Target, ribosome maturation factor RimM from Synergistales: MRDLNEVNGSMSCKELVTIGRIVGAHGIRGELRLLPLTDFPDRFNHMNHLNVYRPNGSFWCRLTINSLREHVGKKQFIVGVDEIADRDEAENLRGGIVMIDPEERVELPEGFYWVDDLIGLDVMDVEGGDRLGVLVEIMPTGSNDVYVVEACDGKRHMLPAISEVVKEINVEEGFIKVHLMEGLWE

Starting design, a 94-residue minibinder: GFYEFRPNIGFRSEEEYAAYYERIADRLRDLRVGRFLMSAEPDPERGEVLITVTIYGRVSEETLRRIVDDESRTVPPDGKIRLIIRFFVLPPLQ

Backbone model:
Amino acid sequence: MRDLNEVNGSMSCKELVTIGRIVGAHGIRGELRLLPLTDFPDRFNHMNHLNVYRPNGSFWCRLTINSLREHVGKKQFIVGVDEIADRDEAENLRGGIVMIDPEERVELPEGFYWVDDLIGLDVMDVEGGDRLGVLVEIMPTGSNDVYVVEACDGKRHMLPAISEVVKEINVEEGFIKVHLMEGLWE
Amino acid sequence: GFYEFRPNIGFRSEEEYAAYYERIADRLRDLRVGRFLMSAEPDPERGEVLITVTIYGRVSEETLRRIVDDESRTVPPDGKIRLIIRFFVLPPLQ
């Protein structure tokens, strides 16, 4: 009798998770139209690569994302990738299925917070704990929220709510820690 | 850095600001500014559309202003949907 959990190396059983489908080309520069098939389409904003599979399930190619935008008026993304140079190459990928390993699935929310719980929190610089101001507004943008922080001098600063910037949220202690990249706090 | 522009133009329809949005994307790709993300959010009550661009790369405010102004010149003068366009320029991703 064999215990599959004890199988060595890359012999573990995995099921890939479908997160989208390539539905055609956009324009003449090799951009792809991507239909999201996930409950969490915002994940694409944070992805570096697309692993594309043929409809029969075989691996097709791995694409490196260099741009991503919402297709205005449609529930699709337009994705620019390094490996595809023109419309003909992009059209050849029509029908491709974008999949990830189950471990890469968006976890249900570590850090899911109600807007009302965040407004009013102290915003702190992660590099020393200095208090920068108070979160006074969250502006949705369609890809990333924007935190509006009011400093003690009354000036308002806009920070993208991305993992490179927002490092910790602690509603119970009343703070948000941020990393100020060059030029964000002007 | 963070840069917000409000060029003195108006769009007549979604089709017009969608076209403008695509022209901005084309300019950014042509200049190879780095990885970028874009979204557009209409606000019908204010008569506005907000275009947000996040760029992981290097580009100056002057270059962004030139892109915005250049692409604004072809917008017909009679539209009422106002543009707000915001750029977040961040260091390249590691």

Binder strand 2 paired with the target strand running from Asn66 to Glu70, while binder helix 1 lay against target His26, Arg29, Arg69 and Val72. Binder strand 4 covered a hydrophobic patch that included target Val146, Met158, Leu159 and Pro160. All structures and binding effects described here were model predictions, and experiments might show otherwise. Each trial was made on the parent sequence, meaning the best design up to that point, and compared with it.

Trial 1 made the swap R35K in strand 2, where binder Arg35 hydrogen-bonded to target Asn48 and the Met47 backbone and rested against Asn66. The variant scored above the parent sequence and was carried forward. Lys35 kept the same contacts, so these did not explain the gain. Elsewhere, binder Tyr56 reached target Pro160, and binder Arg86 left target Met139 and Met158.

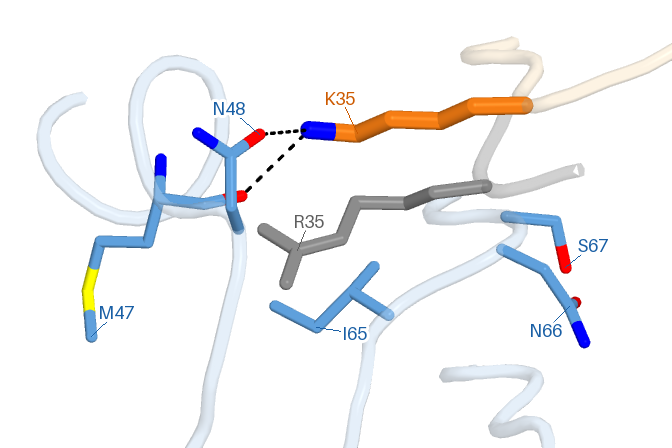
R35K beside target Met47, Asn48 and Asn66, with the old side chain in gray, the new one in orange and target residues in blue. Throughout, dashed lines are the polar contacts of just the one model drawn; the text counts only contacts that most of the models share.

Trial 2 combined E22Q/F36R/F88S. Binder Glu22, in helix 1, hydrogen-bonded to target His26 and formed a salt bridge with Arg69. In strand 2, Phe36 paired its backbone with target Asn66 and Leu68 and touched Ser67, while Phe88 in strand 4 met target Met139, Thr141 and Val146. The combination was predicted to be strongly deleterious. No reliable binding arrangement emerged. Removing two aromatic side chains was a plausible cause, although no swap was isolated.

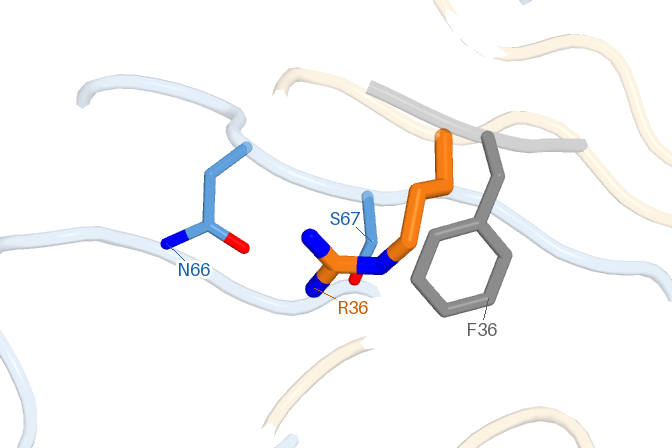
F36R with target Asn66 and Ser67.

Trial 3 introduced L90F in strand 4, where Leu90 touched target Met158 and Pro160. This design was expected to be a stronger binder and became the parent sequence. Phe90 retained both contacts and added target Val146 and Leu159, suggesting that the larger ring covered the hydrophobic patch more fully.

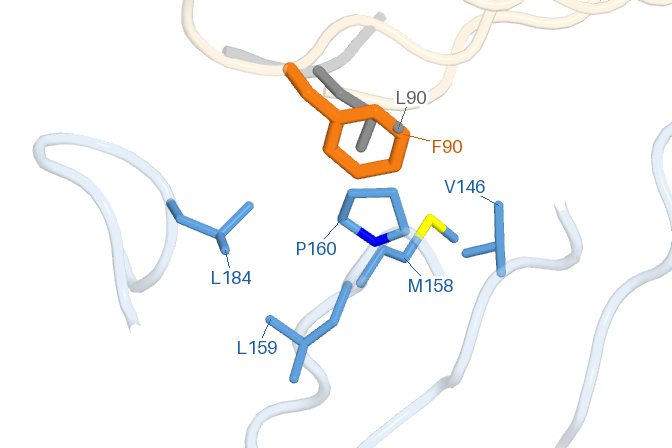
L90F with target Val146, Met158, Leu159 and Pro160.

Trial 4 tested R29K/L37Y/F90L. Binder Arg29, in helix 1, touched target Arg29 and Glu31 and hydrogen-bonded to Asn66 and the target Arg29 backbone. Leu37 in strand 2 contacted target Leu68 and Ser143, and Phe90 covered the hydrophobic patch. The variant scored far below the parent sequence. Lys29 formed a salt bridge with target Glu31, Tyr37 hydrogen-bonded to the target Asn45 backbone, and Leu90 lay against target Met181 and Leu184. Withdrawing the ring from the patch probably contributed, though the other swaps may have shared the cost.

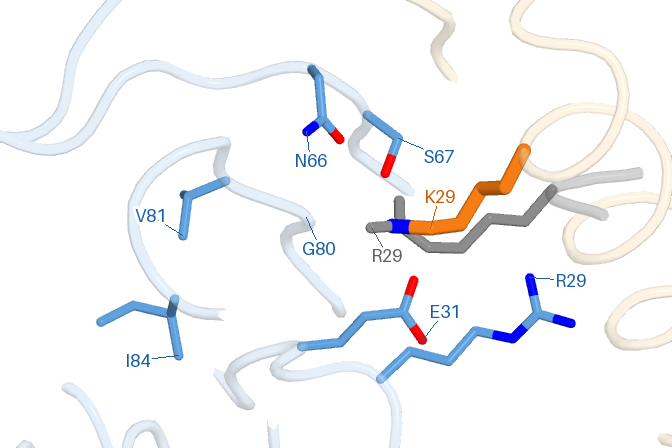
R29K with target Arg29, Glu31 and Asn66.

Trial 5 made R58N at a binder loop position with no persistent target contact. The swap was predicted to be neutral and was not kept. Asn58 also stayed clear of the target, which probably explained the lack of effect.

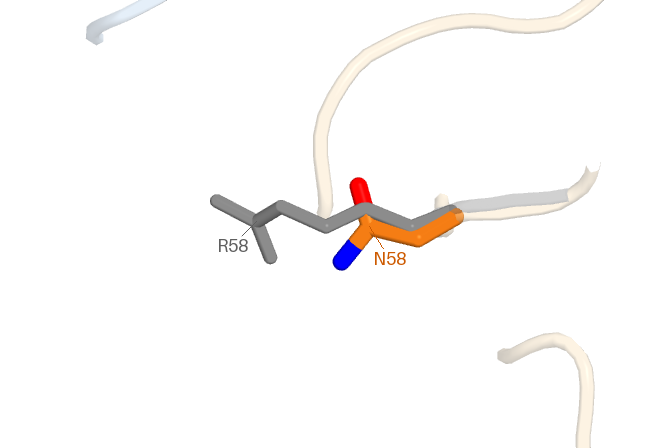
R58N, with no target residue near enough to draw.

Trial 6 combined E22Q/R29K/L37F, changing the binder's contacts with target His26 and Arg69, with Arg29, Glu31 and Asn66, and with Leu68 and Ser143, respectively. It scored about level with the parent sequence, which was retained. Gln22 hydrogen-bonded to target His26, Glu31 and Arg69, Lys29 touched target Arg29, and Phe37 added target Asn45. Neutral hydrogen bonds apparently could replace the salt bridge at position 22, and position 37 had room for a ring.

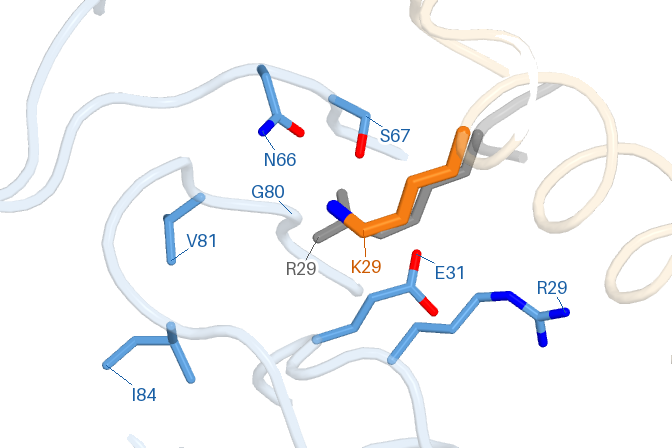
R29K near target Arg29, Glu31 and Asn66.

Trial 7 introduced E22L/D26Q/F36S. Binder Glu22 and Asp26 formed salt bridges from helix 1 to target Arg69 and Arg29, respectively, and Phe36 lay over target Ser67. A much weaker binder was expected. The binder shifted, none of the new residues held a stable contact, and binder Glu14 and Ala18 left target Val72. Disturbing the helix's polar contacts and the paired strand together may have removed too much support.

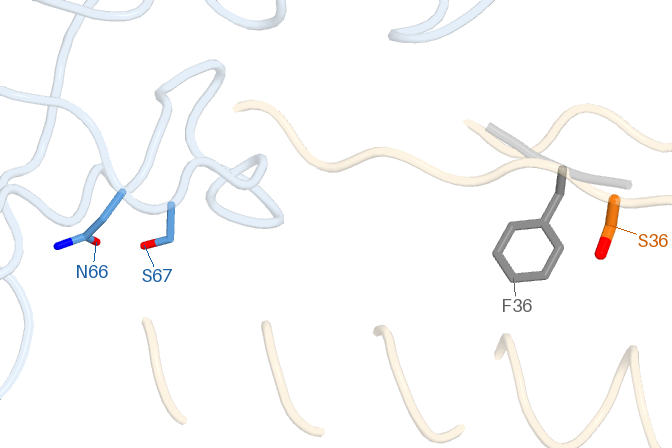
F36S with target Asn66 and Ser67.

Trial 8 tested R29K alone, replacing the binder arginine that met target Arg29, Glu31 and Asn66. The predicted effect was neutral, and the parent sequence stood. Lys29 still touched target Arg29 and Glu31 but lacked the arginine's hydrogen bonds, which therefore seemed dispensable.

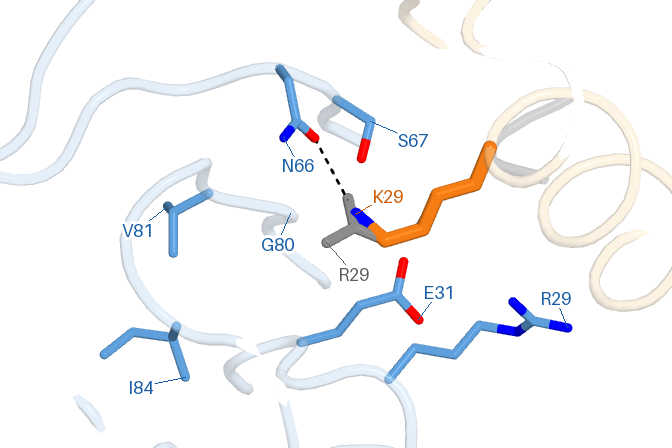
R29K beside target Arg29, Glu31 and Asn66.

Trial 9 made D30S/S39A/F88Q. Asp30 in helix 1 formed a salt bridge with target Arg29, and Ser39 in strand 2 hydrogen-bonded to the target Thr141 backbone and touched Gly142. Binder Phe88 contacted target Met139, Thr141, Val146 and Met158. Together the swaps were predicted to be highly deleterious. Ser30 lost the salt bridge, Ala39 lost the hydrogen bond, and Gln88 reached only target Thr141. A polar amide probably suited the hydrophobic patch poorly, but its effect could not be separated from the other losses.

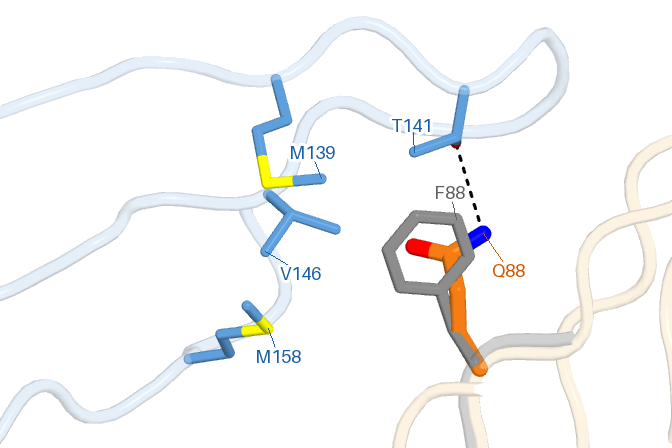
F88Q with target Met139, Thr141, Val146 and Met158.

Trial 10 introduced S39W at the binder serine that hydrogen-bonded to the target Thr141 backbone. The variant scored on a par with the parent sequence and was not adopted. Trp39 lay against target Glu70 and Gly142, and the binder Ala40 backbone gained a hydrogen bond to Glu70, perhaps offsetting the lost one.

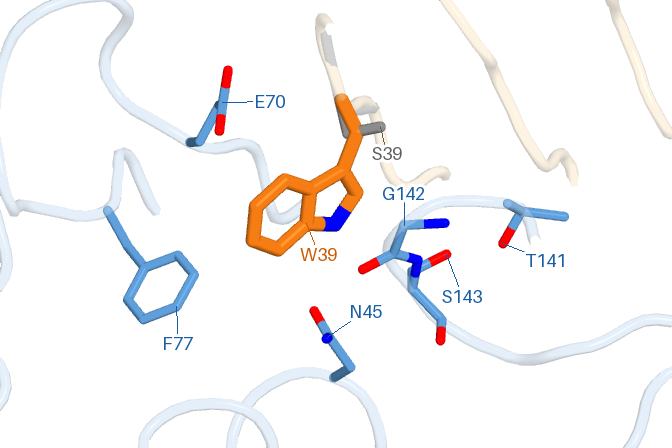
S39W with target Glu70, Thr141 and Gly142.

Trial 11 combined Y21L/R29K/K35R. Tyr21 in helix 1 touched target Arg69, Glu70 and Val72 and hydrogen-bonded to the Glu70 backbone. Binder Arg29 met target Arg29, Glu31 and Asn66, and Lys35 met target Met47, Asn48 and Asn66. The design was expected to be a weaker binder. Leu21 reached only target Arg69, Lys29 lacked hydrogen bonds, and Arg35 kept the lysine's contacts. Since R29K alone had been neutral, the likely causes were losing the tyrosine, reversing trial 1, or both.

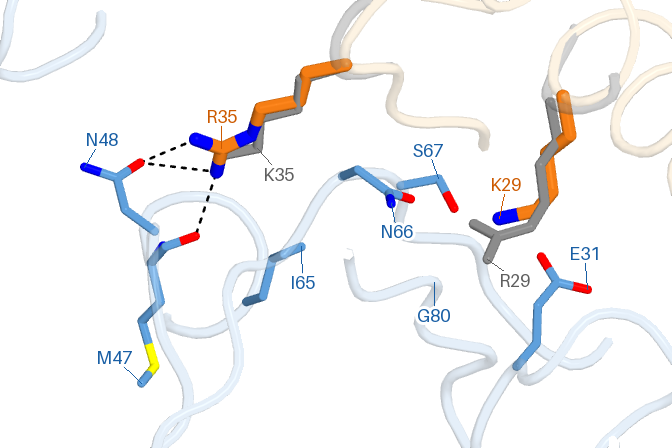
R29K and K35R with target Glu31, Met47, Asn48 and Asn66.

Trial 12 made A25Q in helix 1, where Ala25 sat against target Arg69. It scored far below the parent sequence. Gln25 found no lasting contact, binder Tyr21 lost its hydrogen bond to target Glu70, and binder Glu22 lost its bond to target His26. The longer side chain probably did not fit and disturbed its neighbors along the helix.

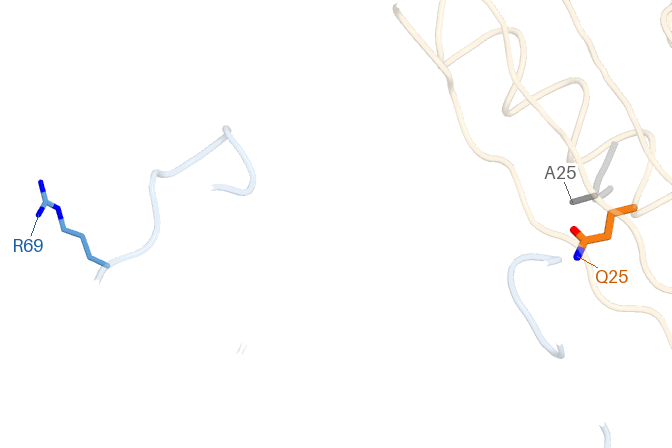
A25Q with target Arg69.

Trial 13 tested T54S in strand 3, where Thr54 only grazed target Thr141 and Ser143. Predicted to be neutral, the swap was left behind. Ser54 was similarly peripheral, so the threonine's methyl group seemed to add little.

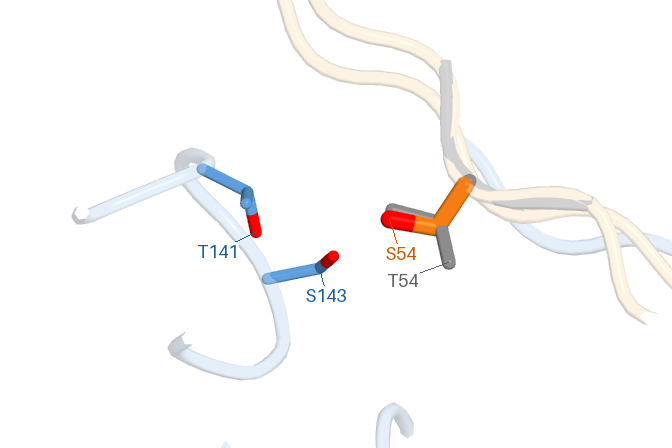
T54S with target Thr141 and Ser143.

Trial 14 introduced E14S in helix 1, where Glu14 touched target Val72. Binding was expected to be about the same, and the parent sequence remained. Ser14 lost the contact, suggesting that it was a minor one.

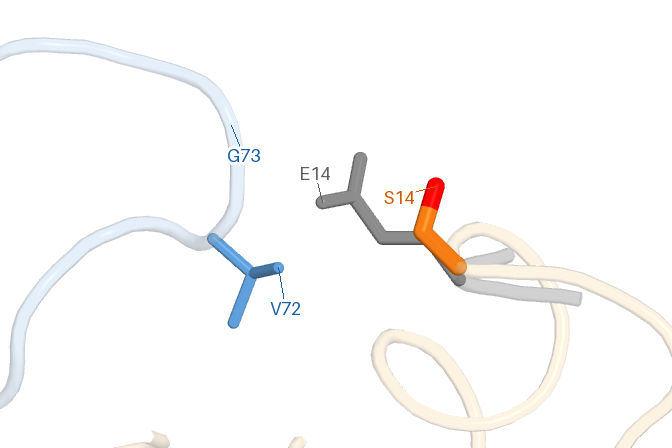
E14S with target Val72 and Gly73.

Trial 15 made E22N/D26P/F36W, replacing the binder's salt-bridge partners for target Arg69 and Arg29 and the ring over target Ser67. The variant scored about level with the parent sequence and was not kept. Asn22 hydrogen-bonded to target Arg69, Pro26 touched target Arg29, and Trp36 preserved the strand pairing and the Ser67 contact. The contrast with trials 2 and 7 suggested that an aromatic residue at position 36 mattered more than these salt bridges, though that position was never changed alone.

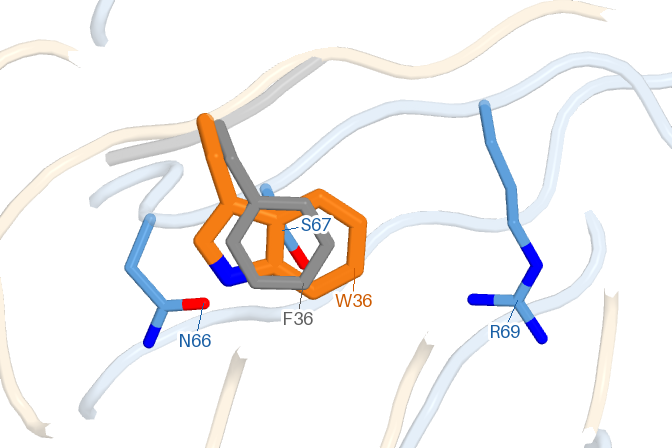
F36W with target Asn66, Ser67 and Arg69.

Trial 16 tested K35V at the binder lysine that hydrogen-bonded to target Asn48 and the Met47 backbone. The swap was predicted to be deleterious. Val35 kept only the contact with target Asn66, and the likely cost was that a short, nonpolar side chain could not make those hydrogen bonds.

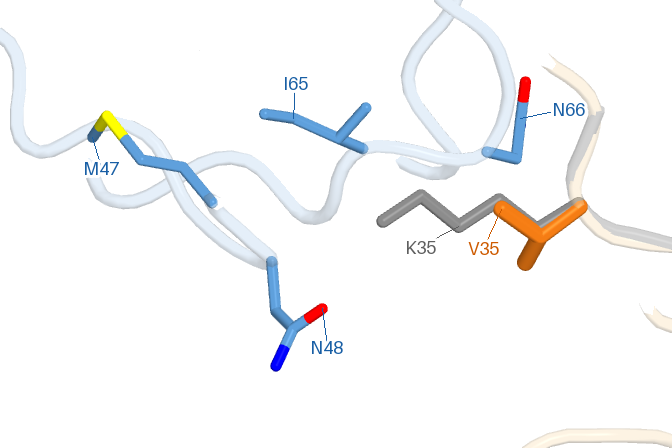
K35V with target Met47, Asn48 and Asn66.

Trial 17 combined R29K/V75I/L83P. Binder Arg29 contacted target Arg29, Glu31 and Asn66, whereas binder Val75, in a loop, and Leu83, in strand 4, had no consistent target contact. The variant scored above the parent sequence and replaced it. Lys29 touched target Arg29 and Glu31 and hydrogen-bonded to Asn66, while Ile75 and Pro83 stayed off the interface. Because R29K alone had been neutral, one or both of the other swaps probably contributed, but the contacts did not show how.

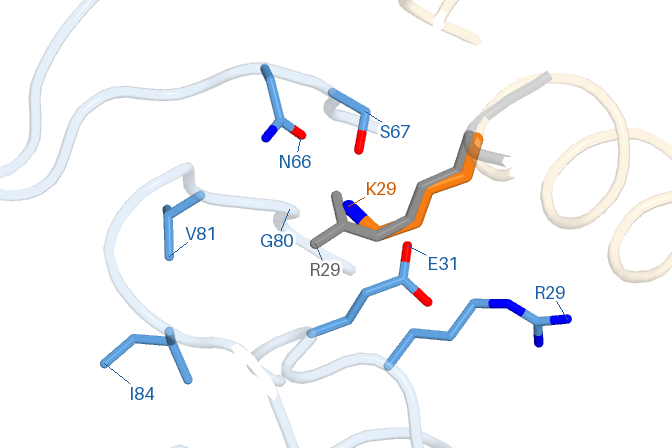
R29K alongside target Arg29, Glu31 and Asn66.

The best design carried R29K/R35K/V75I/L83P/L90F. It had a confidently modelled interface and was expected to be a much stronger binder than the starting design.

Final sequence: GFYEFRPNIGFRSEEEYAAYYERIADRLKDLRVGKFLMSAEPDPERGEVLITVTIYGRVSEETLRRIVDDESRTIPPDGKIRPIIRFFVFPPLQ

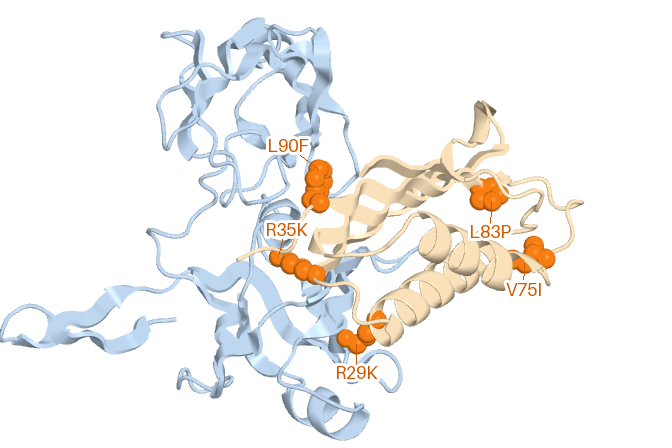
The final complex, with the target in pale blue, the binder in pale orange and side chains that differ from the start as orange spheres.

Overall, the predictions favored a binder that paired with the target's Asn66 to Glu70 strand through positions 36 and 38 and covered the patch around target Val146 and Met158 with phenylalanines at 88 and 90. They favored lysine at 35 to reach target Met47 and Asn48, and a small residue, alanine, at 25 against target Arg69. Support for Phe88, an aromatic residue at 36 and tyrosine at 21 came only from combined swaps. Binder positions 14, 22, 26, 29, 37, 39, 54 and 58 each tolerated at least one replacement. The changes to avoid were a long side chain at 25, a short nonpolar one at 35 and, less certainly, polar residues in place of the rings at 36 and 88.